Exploring a minibinder against a histidine kinase

The target is a histidine kinase from Gammaproteobacteria: MRTQAATRVVELSAAPPIDPLRILASMSHDLQTPLTRMKLRAEAMADSIERNKLIADLEEMQHLVRQGIVYARSRHGADVTLRRIDLDACLQSLVSDYRDIGKAVTLFGRIGMPWVTCQHSLRRTLMNLIDNALKYAGAAELSVRRLPGNSISIAVADRGPGIPPEELAAVMQPFYRVSSCIAGISGAGLGLSIAQELTASLGGTLSLANREGGGLLAMLTLAACPASRATPARR

The starting binder: QKDEKIYLFIAKLFFKLFFKFYKVNGDKKDPKKLLKILRKYFKKRGYPELIYYLDYAEKNDKKFFFKFFR

All structures, and the effect of every change, are computed predictions rather than measurements.

Problem: Is the L17E candidate predicted to bind worse than the starting design?

Solution: Yes, far worse. Binder L17, in helix 1, nestles among target L31, M61, L64 and V65. With glutamate, the model finds no reliable binding arrangement, probably because burying a charge among hydrophobic side chains is costly. The starting design remains the current lead.

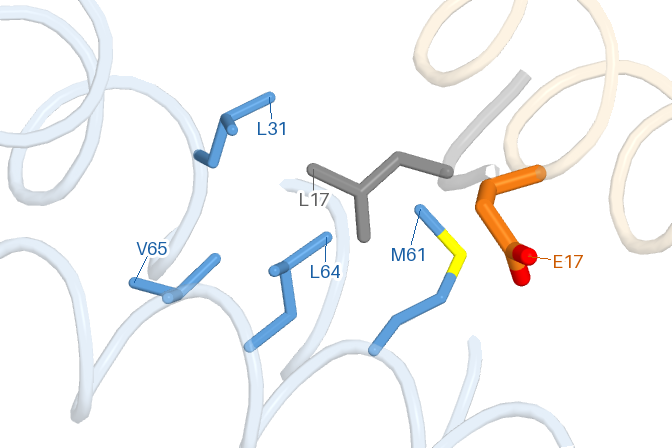
L17E beside target L31, M61, L64 and V65, with the old side chain gray, the new one orange and target residues blue. Dashes in these pictures mark polar contacts in a single prediction; the text follows the consensus of the predictions, so the two can differ.

Problem: Would N25W with L50I alter predicted binding?

Solution: Yes, it is much weaker, and both are dropped. Binder N25 in helix 1 only grazes target M38, while binder L50 in helix 3 rests against target M27. The candidate cannot be placed with confidence. Either tryptophan's bulk or isoleucine's different branching could be responsible.

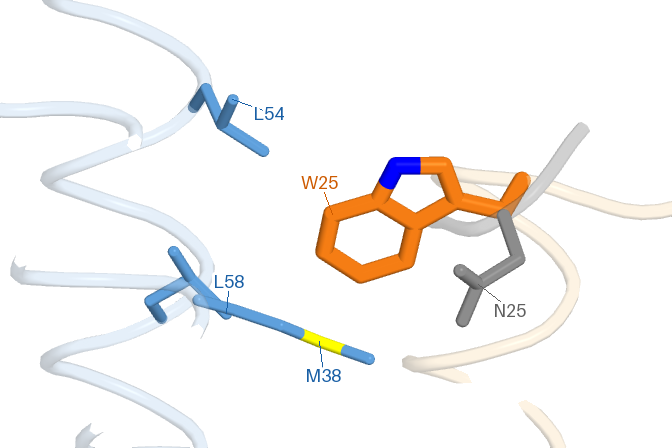
N25W with target M38, L54 and L58.

Problem: Is R45K positive, negative or null for predicted affinity?

Solution: Positive, most likely, and it joins the current lead. In binder helix 2, lysine keeps arginine's hydrogen bond to target S26 and salt bridge with target D30. Elsewhere, binder I6 gains target Y71 and A72, though some other contacts lapse. The local contacts do not explain the improvement.

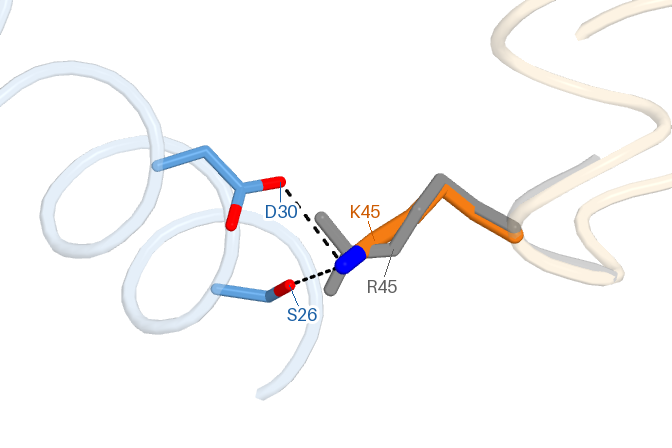
R45K with target S26 and D30.

Problem: Does D3A with I10T compromise predicted binding?

Solution: Yes, severely, so neither is kept. Both lie in binder helix 1. Alanine loses the salt bridge that D3 makes with target R75 in the current lead. Threonine, smaller and more polar than isoleucine, still reaches target L24 but loses target P20, and the binder shifts. Either loss could matter.

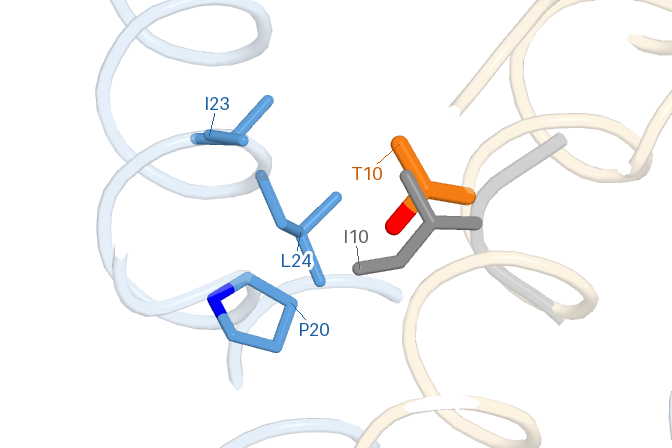
I10T with target P20, I23 and L24.

Problem: Is it true that Y7F with F9A would leave binding unaffected?

Solution: No, predicted binding drops sharply, and the current lead stays. In binder helix 1, Y7 hydrogen-bonds to the backbone of target I18, and F9 sits among target G68, Y71, P174, F175 and L190. The changes remove a hydroxyl and a well-enclosed ring together, plausibly explaining why no dependable complex emerges.

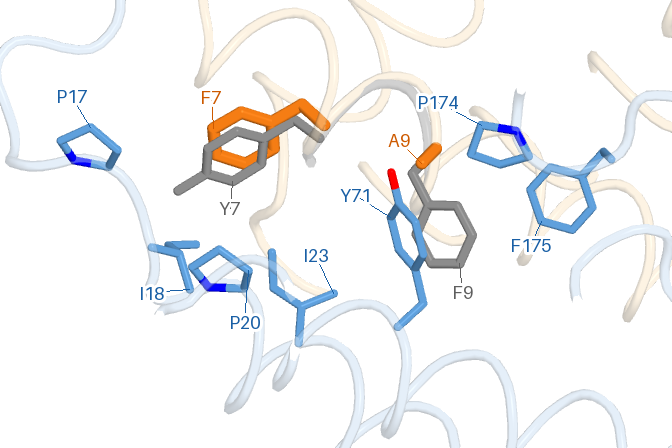
Y7F and F9A laid onto the earlier design's pose, near target I18, P20, Y71, P174 and F175.

Problem: Should I prioritize K16I with Y53Q when choosing binders to make?

Solution: Yes, predicted binding rises, and both enter the current lead. In binder helix 1, I16 keeps lysine's contacts with target L64 and F175 but loses target A188. An uncharged side chain may suit those hydrophobic neighbors better. Binder position 53, in helix 3, has no lasting target contact before or after, but its contribution cannot be excluded.

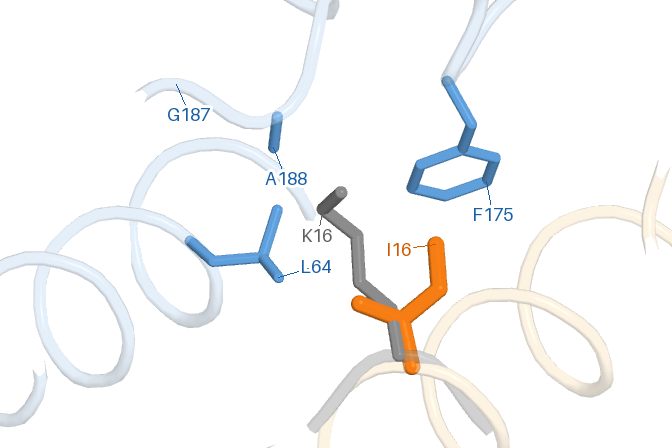
K16I with target L64, F175 and A188.

Problem: Is I6D expected to bind worse than the current lead?

Solution: No, it is about equivalent and is not adopted. In helix 1, binder I6 contacts target P20, Y71 and A72. Aspartate keeps P20 and trades the others for a salt bridge with target R75 and a hydrogen bond to target H76, while binder D3 loses its own bridge to R75. The gains and losses appear to balance.

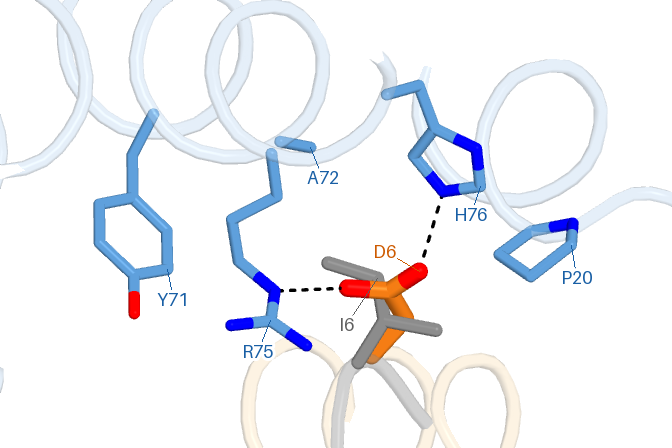
I6D with target P20, Y71, A72, R75 and H76.

Problem: Would I6A with N25A make any difference to binding?

Solution: Yes, it is predicted to weaken, so both are discarded. Binder A6 keeps only target P20, and binder A25 loses asparagine's faint contact with target M38. Unlike aspartate, alanine at position 6 offers no polar bonds to offset the lost packing. That may explain the decline, although N25A could contribute.

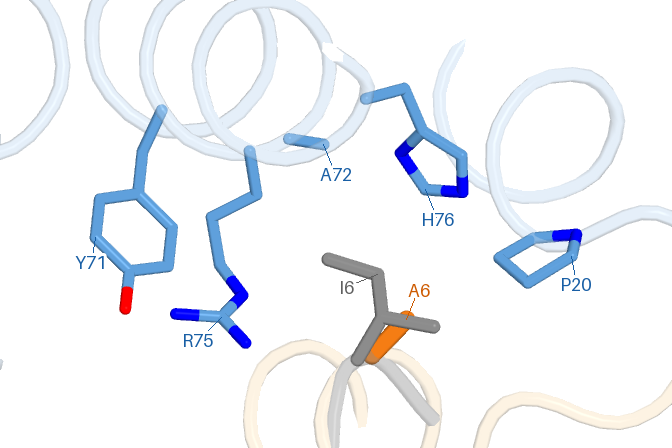
I6A with target P20, Y71, A72, R75 and H76.

Problem: How does F9Y with L50I rate for predicted affinity?

Solution: Strongly negative, most likely, and neither is retained. No trustworthy complex is found. An added hydroxyl may crowd binder F9's site between target G68, Y71, P174, F175 and L190. However, binder L50 now lies against target I23, and L50I also appeared in an earlier candidate that fared badly, so tyrosine cannot be singled out.

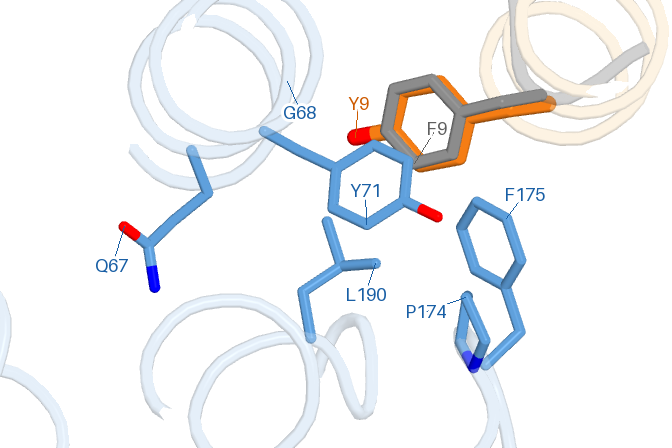
F9Y with target G68, Y71, P174, F175 and L190.

Problem: Does K5E with Y41K compromise binding?

Solution: It doesn't; predicted binding strengthens, and this becomes the current lead. In binder helix 1, E5 replaces a like charge near target R75 with a salt bridge, as binder D3 gives up its own. In binder helix 2, K41 exchanges tyrosine's hydrogen bond to target D30 for a salt bridge and also contacts target M27. Both changes complement target charges, but their shares of the gain are unknown.

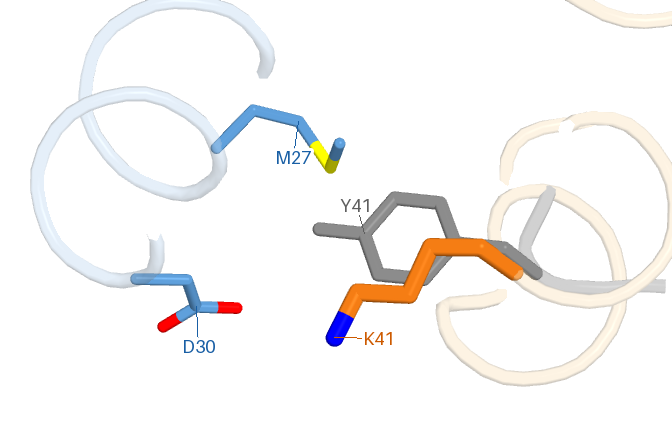
Y41K with target M27 and D30.

Problem: Is it true that K41E with F64M leaves binding untouched?

Solution: No, predicted binding falls, and both are set aside. Binder E41 loses the salt bridge with target D30, presumably being repelled by it, and merely brushes target M27. In binder helix 4, M64 loses phenylalanine's contact with target F175. Either could account for the fall.

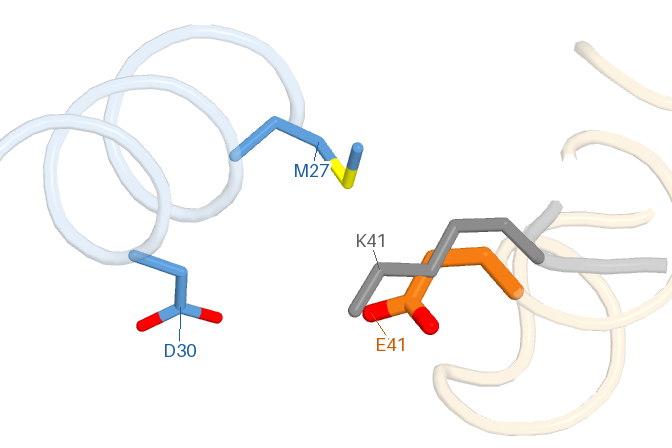
K41E with target M27 and D30.

Problem: Should I prioritize F9A with Y52K?

Solution: No, predicted binding falls steeply, so the current lead stands. Binder A9 retains target Y71 and P174 but no longer reaches G68, F175 or L190. In binder helix 3, K52 loses tyrosine's contact with target R8, and the binder moves. Both candidates containing F9A do badly, suggesting that the ring matters, though neither isolates it.

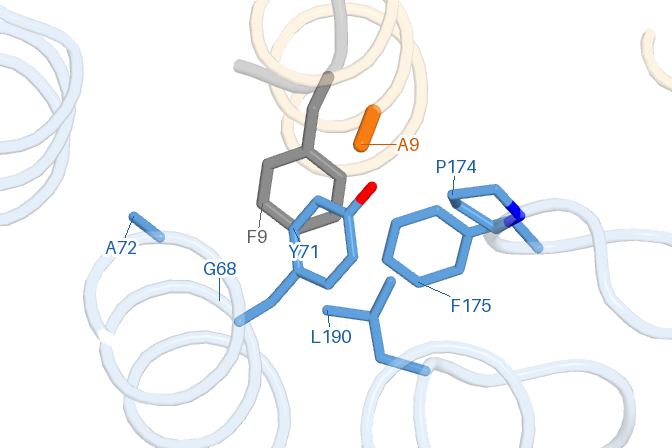
F9A with target G68, Y71, P174, F175 and L190.

Problem: Is K20R with F68V predicted to bind worse than the current lead?

Solution: No, it is roughly equivalent and is not carried forward. In binder helix 1, R20 still meets target M61, but loses lysine's salt bridge with target E60 and approaches the like-charged target R177. In binder helix 4, V68 loses phenylalanine's contact with that arginine. The contacts do not explain why this costs so little.

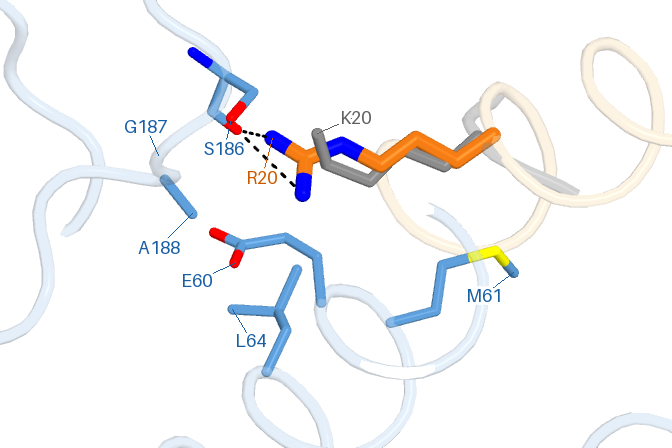
K20R with target E60, M61 and L64.

Problem: Would L13P with E49D change predicted binding?

Solution: Yes, it is far weaker, and both are rejected. Binder L13 lies against target L64 and F175, while binder E49, in helix 3, hydrogen-bonds to the backbone of target I18. The model cannot settle on a complex. Proline probably disrupts helix 1, since it lacks the backbone hydrogen a helix uses, though the shorter aspartate may also matter.

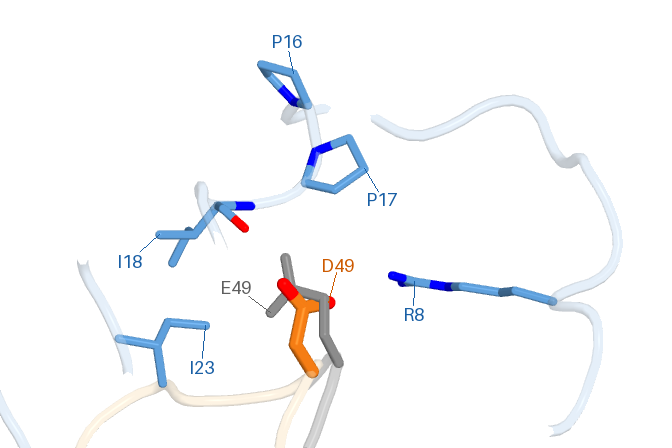
E49D laid onto the earlier design's pose, near target R8, P17, I18 and I23.

Problem: Is L8M with E49Q positive, negative or null for predicted affinity?

Solution: Null, most likely, and the current lead is unchanged. Binder position 8, in helix 1, makes no consistent target contact with either residue. Binder Q49 loses the hydrogen bond to target I18 and only skims that region. The bond therefore seems dispensable, which adds to the suspicion about proline in the previous candidate.

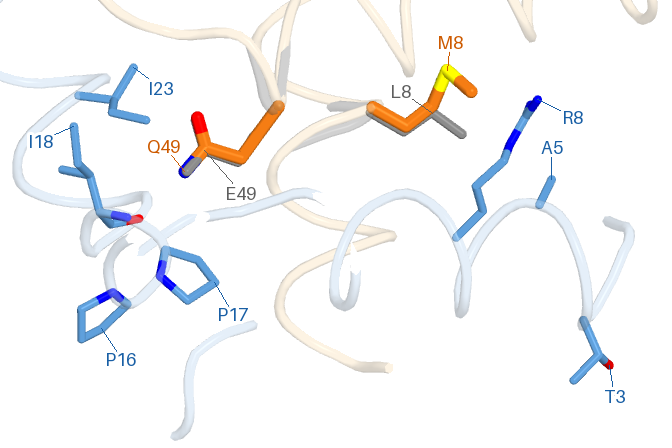
E49Q and L8M with target R8, P17, I18 and I23.

The best design carries K5E, K16I, Y41K, R45K and Y53Q, and is predicted to bind far better than the start: QKDEEIYLFIAKLFFILFFKFYKVNGDKKDPKKLLKILRKKFKKKGYPELIYQLDYAEKNDKKFFFKFFR

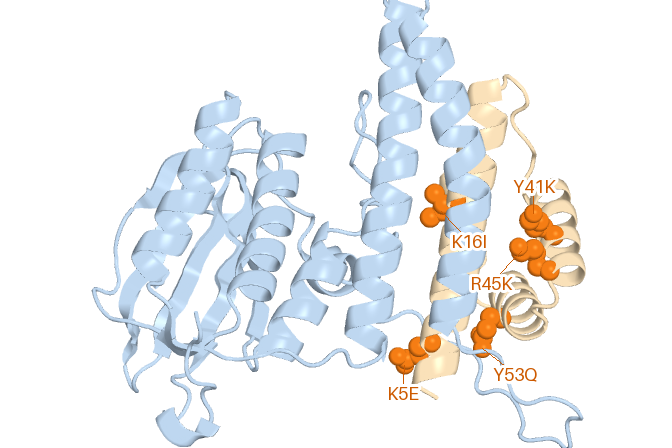
The final complex, with the target pale blue, the binder pale orange and side chains that differ from the start as orange spheres.

The predictions favor a hydrophobic face on binder helix 1. Binder L17 has the clearest support, sitting among target L31, M61, L64 and V65. Binder F9, I10, L13 and I16 extend that face toward target P20, L24 and F175, with Y7 bonding to the backbone of target I18, although these are only tested in paired changes. Binder F14 and F21 add aromatic contacts but are untested.

Around that face, the predictions favor complementary charges: lysines at binder positions 41 and 45 for target D30, and glutamate at binder position 5 for target R75. Binder position 6 accepts either isoleucine for packing or aspartate for polar bonds.

Above all, they argue against a charge at binder position 17. Less certainly, they disfavor proline within helix 1, replacing F9 or L50, shrinking I6 or I10 without compensating contacts, and placing an acid opposite target D30.